# A nanobody against a helical face of VAC14

A leucine in a helix of Protein VAC14 homolog (from Bilateria) lay at the centre of this binding site, where residues from the nanobody's CDR1 and CDR3 loops converged. All structures and binding effects described here were predictions from computer-built interfaces, not measurements.

Target sequence, possibly a single domain: MQIKHVIQTLSQEFALSQHPHSRKGGLIGLAACSIALGKDSGLYLKELIEPVLTCFNDADSRLRYYACEALYNIVKVARGAVLPHFNVLFDGLSKLAADPDPNVKSGSELLDRLLKVFVLGLRLYF

Starting nanobody: QVQLAESGGGLVQPGGSLRLSCSASGGFFSIYDMGWYRQAPGKQRELVASISAGGGSNTNYADSVKGRFTISRDNVEKRVYLEMNNLKPEDTAVYYCNAKYGDSEYWGQGTQVTVSS

Modelled complex:
Amino acid sequence: MQIKHVIQTLSQEFALSQHPHSRKGGLIGLAACSIALGKDSGLYLKELIEPVLTCFNDADSRLRYYACEALYNIVKVARGAVLPHFNVLFDGLSKLAADPDPNVKSGSELLDRLLKVFVLGLRLYF
Amino acid sequence: QVQLAESGGGLVQPGGSLRLSCSASGGFFSIYDMGWYRQAPGKQRELVASISAGGGSNTNYADSVKGRFTISRDNVEKRVYLEMNNLKPEDTAVYYCNAKYGDSEYWGQGTQVTVSS
Repeated sequence: MQIKHVIQTLSQEFALSQHPHSRKGGLIGLAACSIALGKDSGLYLKELIEPVLTCFNDADSRLRYYACEALYNIVKVARGAVLPHFNVLFDGLSKLAADPDPNVKSGSELLDRLLKVFVLGLRLYF
Repeated sequence: QVQLAESGGGLVQPGGSLRLSCSASGGFFSIYDMGWYRQAPGKQRELVASISAGGGSNTNYADSVKGRFTISRDNVEKRVYLEMNNLKPEDTAVYYCNAKYGDSEYWGQGTQVTVSS
């Protein structure tokens, strides 16, 4: 019953590994962990998104694409719980929107639209 | 939003060594490209060394410090280090820690390094 430990292992030993196969597996694992947690994923959101956001810096465009896909799934599950992390999520989006790889750019547009759905719910107050 | 604090500066003789430390708080850490910059009086701030996000697989150094300075990071402790060896009077400056992610950039307040006999 060590959910934080599982997330830390997927992060440190897989998503942040020097080996690309381990990084891909870590990203898939973090998204799967978020899906399995469902509405409870908000309790671990910082731990789930930090390694994914770090992989937005990956030299391999396929891994940047997998990271974008993983974040999309994590955000979709967490919904409004992402709002405390809005600034760093938007910074990550701006990196991917400027990505030279067209698949990464396309993924960033889909993620941008998803995040804006949750942000627009708060726009009436600001 | 990350907050950066430098330490380890001081007065040292030519040929000496110092180790600068930058601690990060209040946010994420591993996502940032980290760097050390320096500014001597009357000069522009210049990049000294940089280290890529995550495991720090990519480092870069100013020509004037190559072979003498080493940047490293510790993502568990949320620290960036600058090992400075064989210090010269021209290394005298205020040294600043820097973090970048996307459009966001953060700076520490700086630590003074003075190399003088």

Residues were numbered sequentially along each chain, not by an antibody scheme. The central leucine, target L53, was initially contacted by binder F28, I31 and Y101. Each step mutated the binder and was compared with the working design, the best obtained up to then.

## CDR3 and CDR2

Step 1 introduced G102Y in CDR3, where the glycine grazed target D91, S94 and K95. Predicted binding became worse, and no reliable pose emerged. A large ring may not have fitted so close to the helix, or the loop may have needed glycine's flexibility.

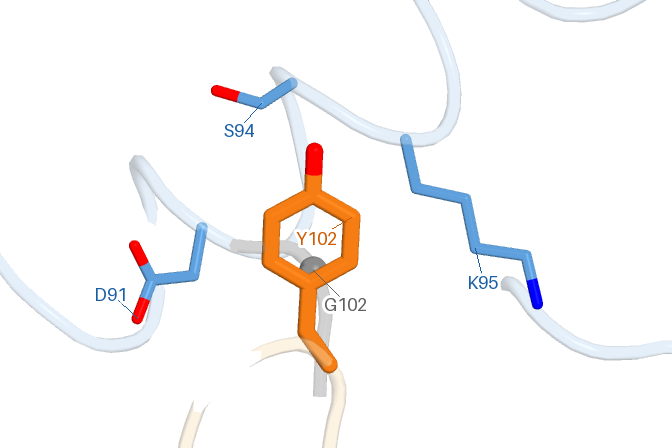
G102Y beside target D91, S94 and K95, with the old side chain gray, the new one orange and target residues blue. Each close-up shows one of several predicted models, with close polar atoms joined by dashes; some don't hold up in repeat predictions, and the text doesn't count them.

Step 2 tested S57W at a CDR2 serine that had no consistent target contact. The model indicated a stronger interface. The tryptophan lay against target loop residues S17 and Q18, its broad ring probably covering surface that serine could not reach. S57W entered the working design.

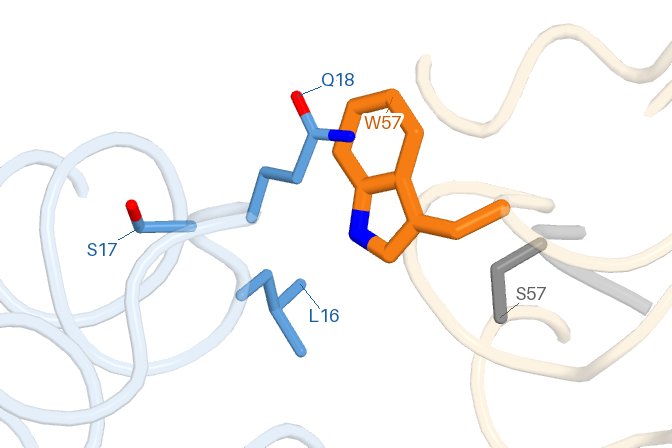
S57W with target L16, S17 and Q18.

In step 3, S104P replaced a CDR3 serine that hydrogen-bonded to target D91. The mutation was predicted to leave binding about unchanged. Proline packed against D91 instead, perhaps offsetting the lost bond, and the serine was retained.

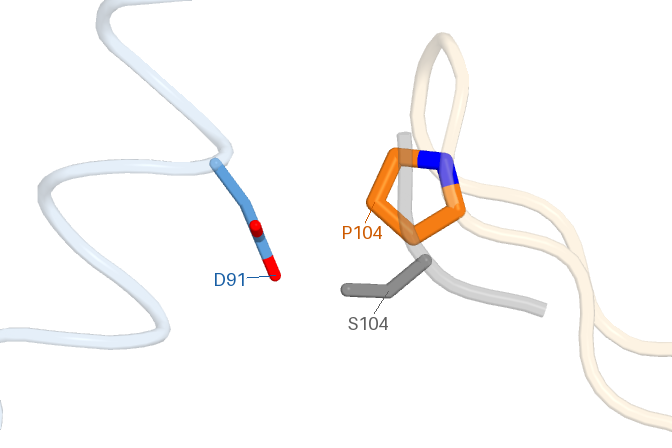
S104P with target D91.

Step 4 made G54A in CDR2, where the glycine lightly touched target L16 and T54. Binding was computed to be worse. Alanine added no appreciable contact, and binder S30 lost its backbone hydrogen bond to target T54. Even a methyl group may have disturbed the fit of the adjacent loops.

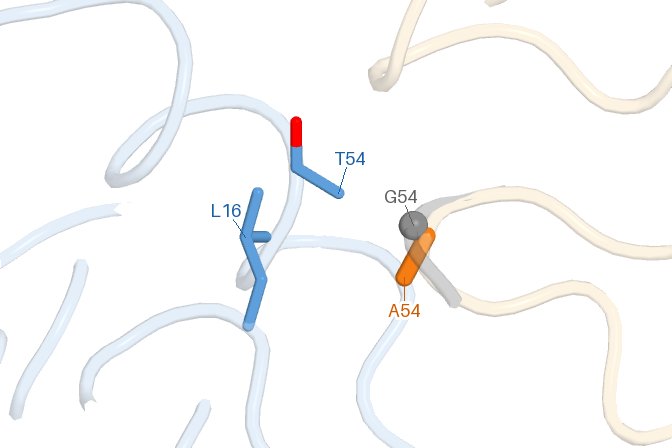
G54A with target L16 and T54.

Step 5 combined Y101F/D103P in CDR3. Y101 had hydrogen-bonded to the backbone of target L53 and packed against L53, V88, D91, G92 and K95, while D103 only brushed target S94. The modelled interface strengthened, and both mutations were carried forward. F101 gave up the hydrogen bond but kept the packing and reached target F56, and P103 rested on D91 and S94. Phenylalanine plausibly suited the largely nonpolar pocket, while proline may have stiffened the loop and removed a negative charge near D91. Their contributions could not be separated.

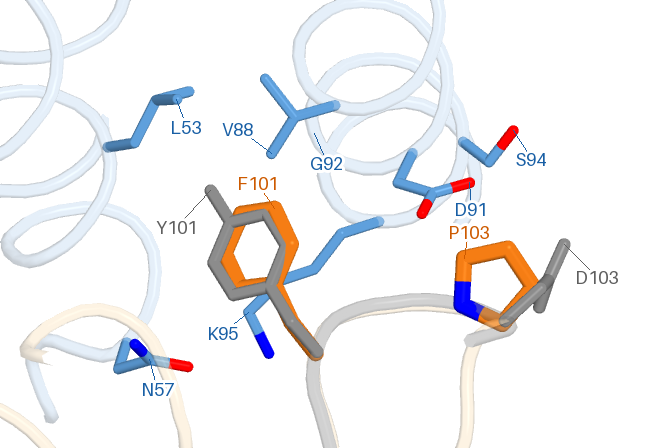
Y101F/D103P with target L53, N57, V88, D91, G92, S94 and K95.

Step 6 applied W57N to the binder tryptophan lying on target S17 and Q18. This was predicted to weaken binding. The asparagine made only glancing contact with Q18, suggesting that, like the original serine, it was too small to cover this loop.

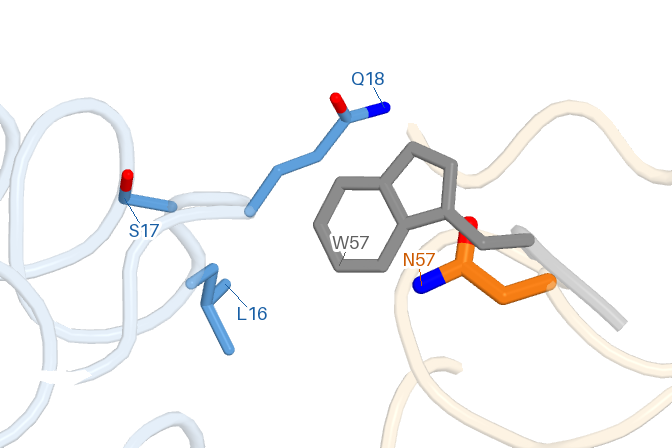
W57N with target L16, S17 and Q18.

Step 7 paired G54D, at the glycine skimming target T54, with S104D, at the serine bonded to target D91. Expected binding fell sharply, and the complex could not be placed with confidence. Aspartate at 104 would probably repel D91, and aspartate at 54 could crowd CDR2, but neither effect was isolated.

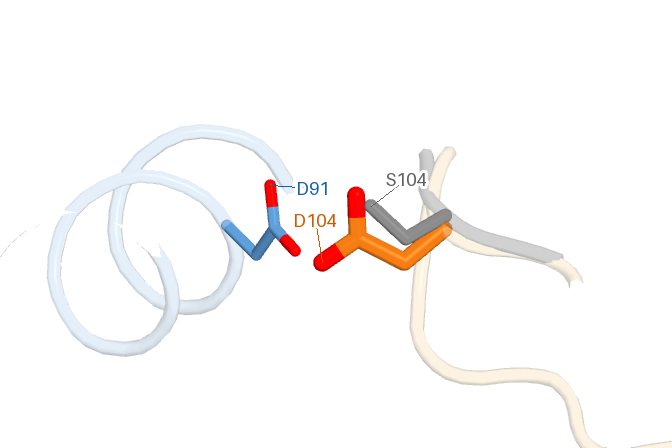
S104D near target D91, with the variant laid onto the earlier design's pose.

## CDR1 and CDR3

Step 8 introduced F29N in CDR1, at a residue whose backbone hydrogen-bonded to target E50. The model gave a much weaker interface and no dependable pose. The contacts did not explain this, since asparagine has the same backbone groups. The phenyl ring may have supported the shape of the loop.

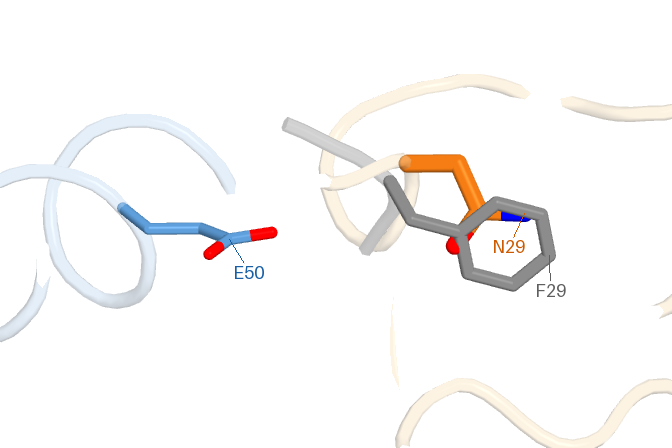
F29N near target E50, with the variant laid onto the earlier design's pose.

Step 9 tested F101Y/G102D. F101 had packed against target L53, F56, V88, D91, G92 and K95, and G102 had grazed D91 and K95. Binding was predicted to weaken greatly. The tyrosine regained its bond to the L53 backbone and touched target N57 but left F56 and V88, while D102 only brushed K95. Binder S30 lost a hydrogen bond to target T54, and binder A53 and P103 lost packing on target N57 and D91, respectively. An aspartate near D91 may have been unfavorable, although the tyrosine could also have contributed.

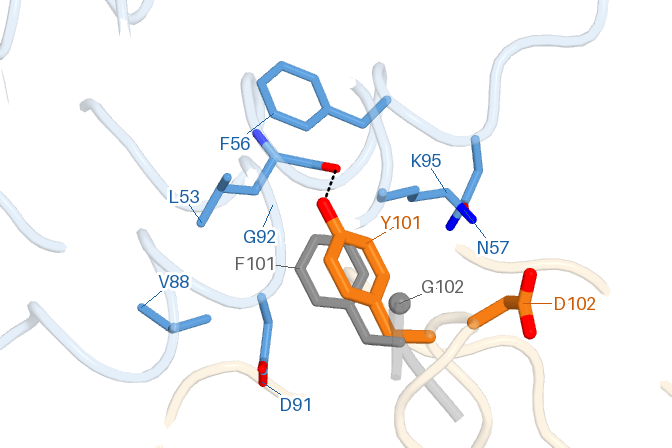
F101Y/G102D with target L53, F56, N57, V88, D91, G92 and K95.

In step 10, F101G/S104N altered both the ring in the target's L53 pocket and the serine bonded to target D91. Computed binding was far worse, with no credible pose. Removing the ring probably left the pocket empty, though the share due to S104N was unknown.

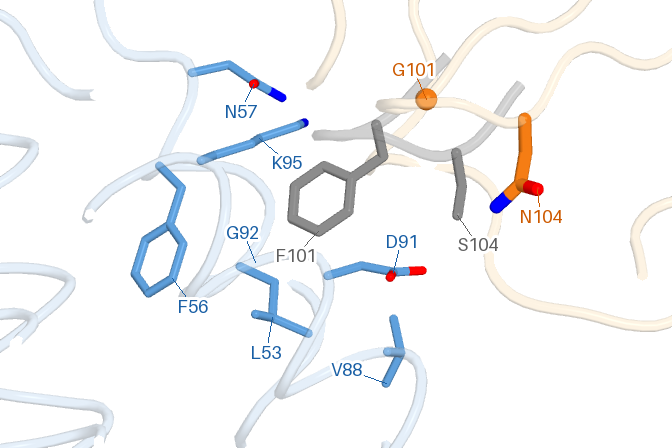
F101G/S104N with target L53, F56, N57, V88, D91, G92 and K95.

Step 11 made S30K in CDR1, where the serine bonded to target E50 and T54 through both backbone and side chain. The modelled interface weakened substantially. The pose shifted, the lysine found no stable partner, and binder F101 lost target V88. Although opposite in charge to E50, lysine was probably too long to preserve these close hydrogen bonds.

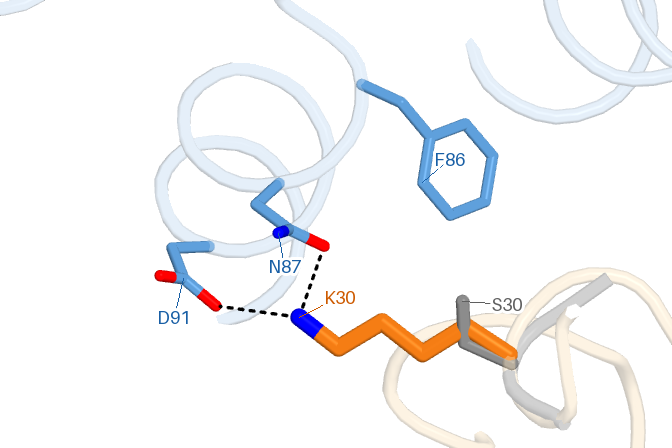
S30K with target F86, N87 and D91, with the old binder laid onto the new pose.

Step 12 tried S30T at the same serine bridging target E50 and T54. The mutation was predicted to strengthen binding and was adopted. Threonine kept the hydrogen bonds and also packed against target L16, apparently because it supplied a methyl group without sacrificing the hydroxyl.

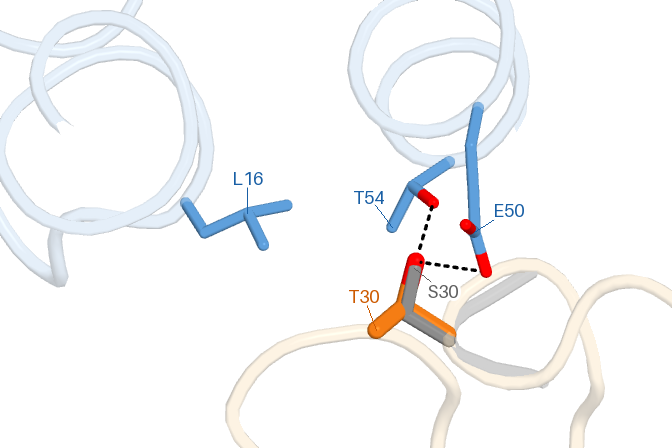
S30T with target L16, E50 and T54.

Step 13 applied T30F to that threonine, which contacted target L16, E50 and T54. Predicted binding became far worse. Phenylalanine packed on L16 and E50, but of its hydrogen bonds only the backbone bond to E50 survived. Binder I31 lost its backbone bond to target T54, and binder A53 left target N57. Nonpolar bulk seemed a poor substitute for a small hydroxyl side chain.

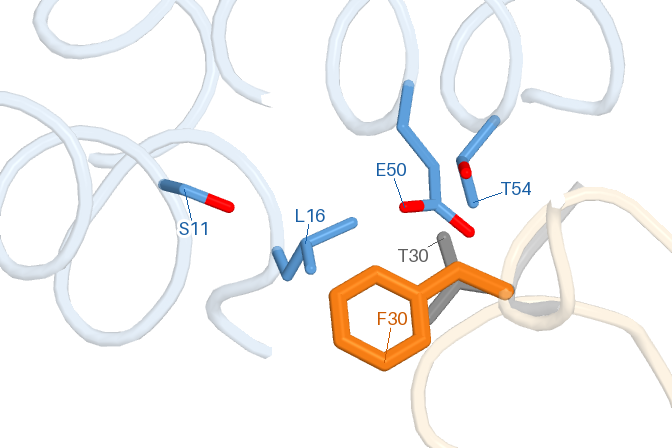
T30F with target S11, L16, E50 and T54.

Step 14 tested I31L. The isoleucine had packed against target E50, L53 and T54, with backbone bonds to T54 and N57. The model indicated a weaker interface. Leucine lost both kinds of contact with T54. Binder W57 gained a bond to the target L16 backbone, and binder F101 exchanged target V88 for N57. Isoleucine's branch near the backbone probably fitted this helix better.

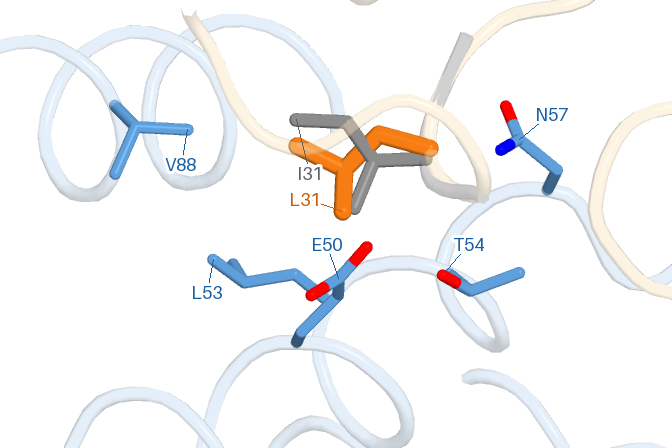
I31L with target E50, L53, T54, N57 and V88.

## The surface around target L53 and T54

Step 15 introduced F101L, where the ring then contacted target L53, V88, D91, G92 and K95. Binding was predicted to weaken markedly. Leucine retained only D91 and K95. Binder Y106 gained a hydrogen bond to D91, but P103 lost its packing there and I31 lost its backbone bond to target T54. The smaller side chain apparently could not reach the nonpolar part of the pocket.

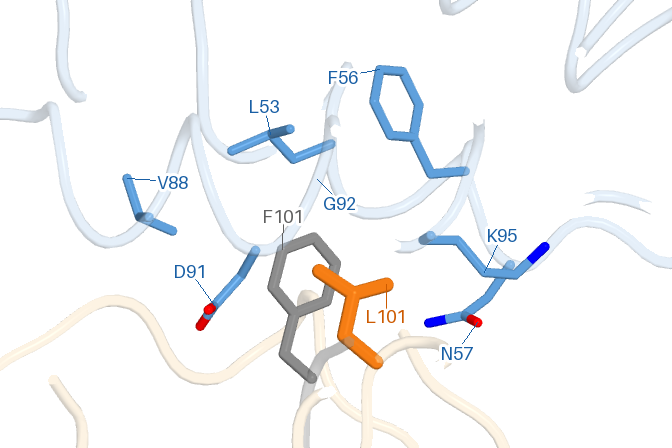
F101L with target L53, F56, N57, V88, D91, G92 and K95.

Step 16 placed G54R at the CDR2 glycine just touching target L16 and T54. Expected binding was much worse. Arginine packed on both and formed a salt bridge with target D58, but it also approached positively charged target R23. Binder F28 and I31 lost target H85 and E50, respectively. As with alanine, a side chain here appeared to unsettle CDR1, and charge repulsion may have added to the cost.

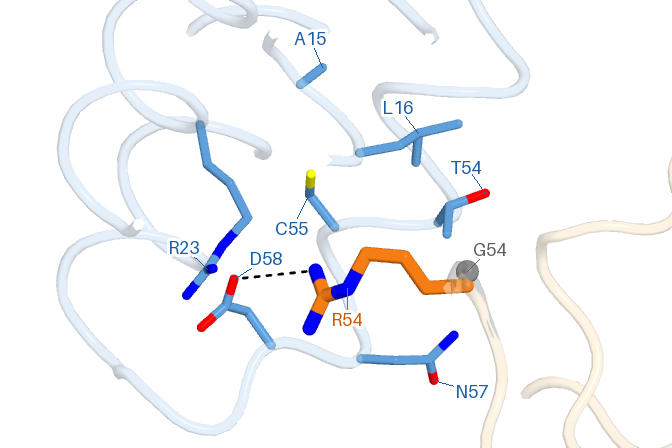
G54R with target A15, L16, R23, T54, C55, N57 and D58.

Step 17 combined F28I/P103F. F28 had covered target K46, I49, E50, L53, H85 and V88, and P103 had rested on target D91 and S94. The model gave a far weaker interface without a trustworthy pose. Isoleucine may have underfilled the broad F28 site, or phenylalanine may have distorted CDR3; the pair did not distinguish these explanations.

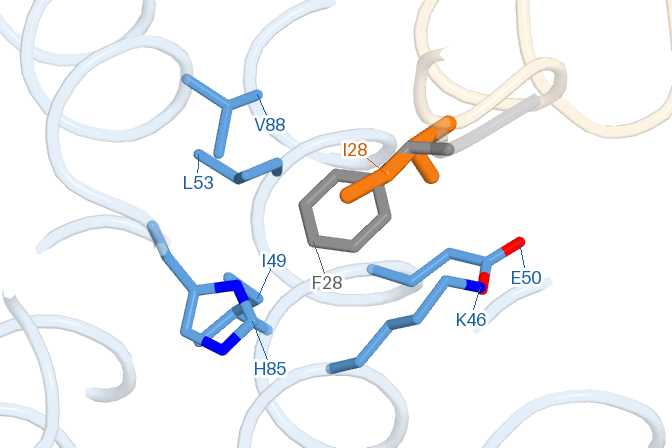
F28I with target K46, I49, E50, L53, H85 and V88.

Step 18 tested F101I at the ring spanning target L53, V88, D91, G92 and K95. This was predicted to weaken binding severely. Isoleucine touched only D91, and binder P103 lost its own packing on that residue. Together with F101L, this suggested that the pocket required an aromatic ring's reach and shape as well as hydrophobicity.

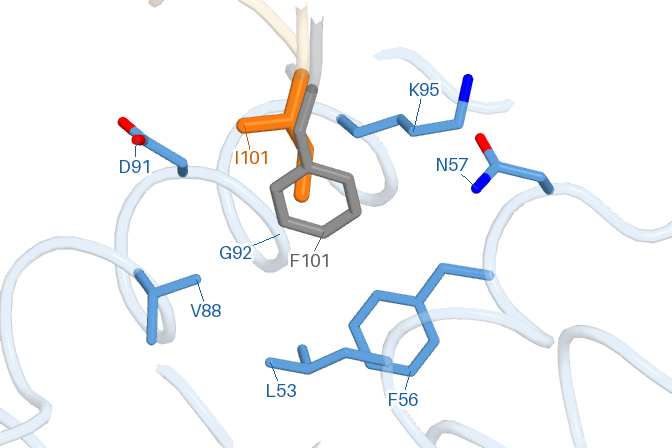
F101I with target L53, F56, N57, V88, D91, G92 and K95.

## Requirements of the site

The best design overall came from step 12 and carried S30T/S57W/Y101F/D103P. Its predicted binding was far better than that of the starting nanobody, and its interface was modelled with confidence.

Final sequence: QVQLAESGGGLVQPGGSLRLSCSASGGFFTIYDMGWYRQAPGKQRELVASISAGGGWNTNYADSVKGRFTISRDNVEKRVYLEMNNLKPEDTAVYYCNAKFGPSEYWGQGTQVTVSS

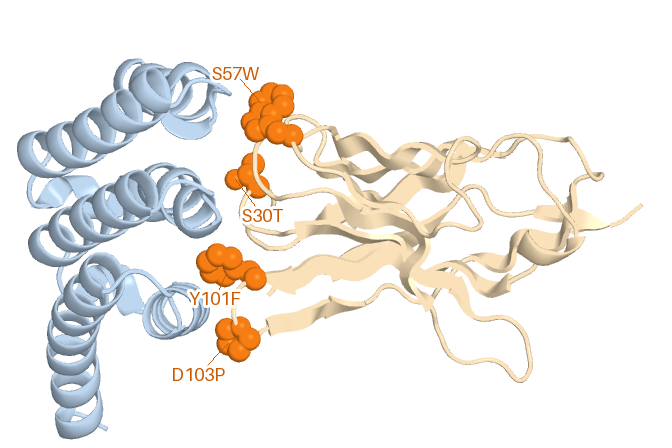
The final complex, with the target pale blue, the binder pale orange and side chains differing from the start shown as orange spheres.

The predictions favored an aromatic ring at binder position 101, best represented by phenylalanine, between target L53, V88 and the D91–K95 stretch. Binder F28 covered the neighboring patch around target I49 and L53, although it was never mutated alone. Along target E50, T54 and N57, they favored an intact CDR1 hydrogen-bond network, with phenylalanine at 29, threonine at 30 and isoleucine at 31.

At the margins, the models preferred tryptophan at binder 57 against the target's Q18 loop. Proline at 103 was favored in combination with F101, and either serine or proline suited 104. The predictions argued against replacing the glycines at binder 54 and 102, putting long or bulky residues at 30, or using aliphatic side chains at 101. Added negative charge near target D91 also appeared best avoided, although that evidence came only from paired mutations.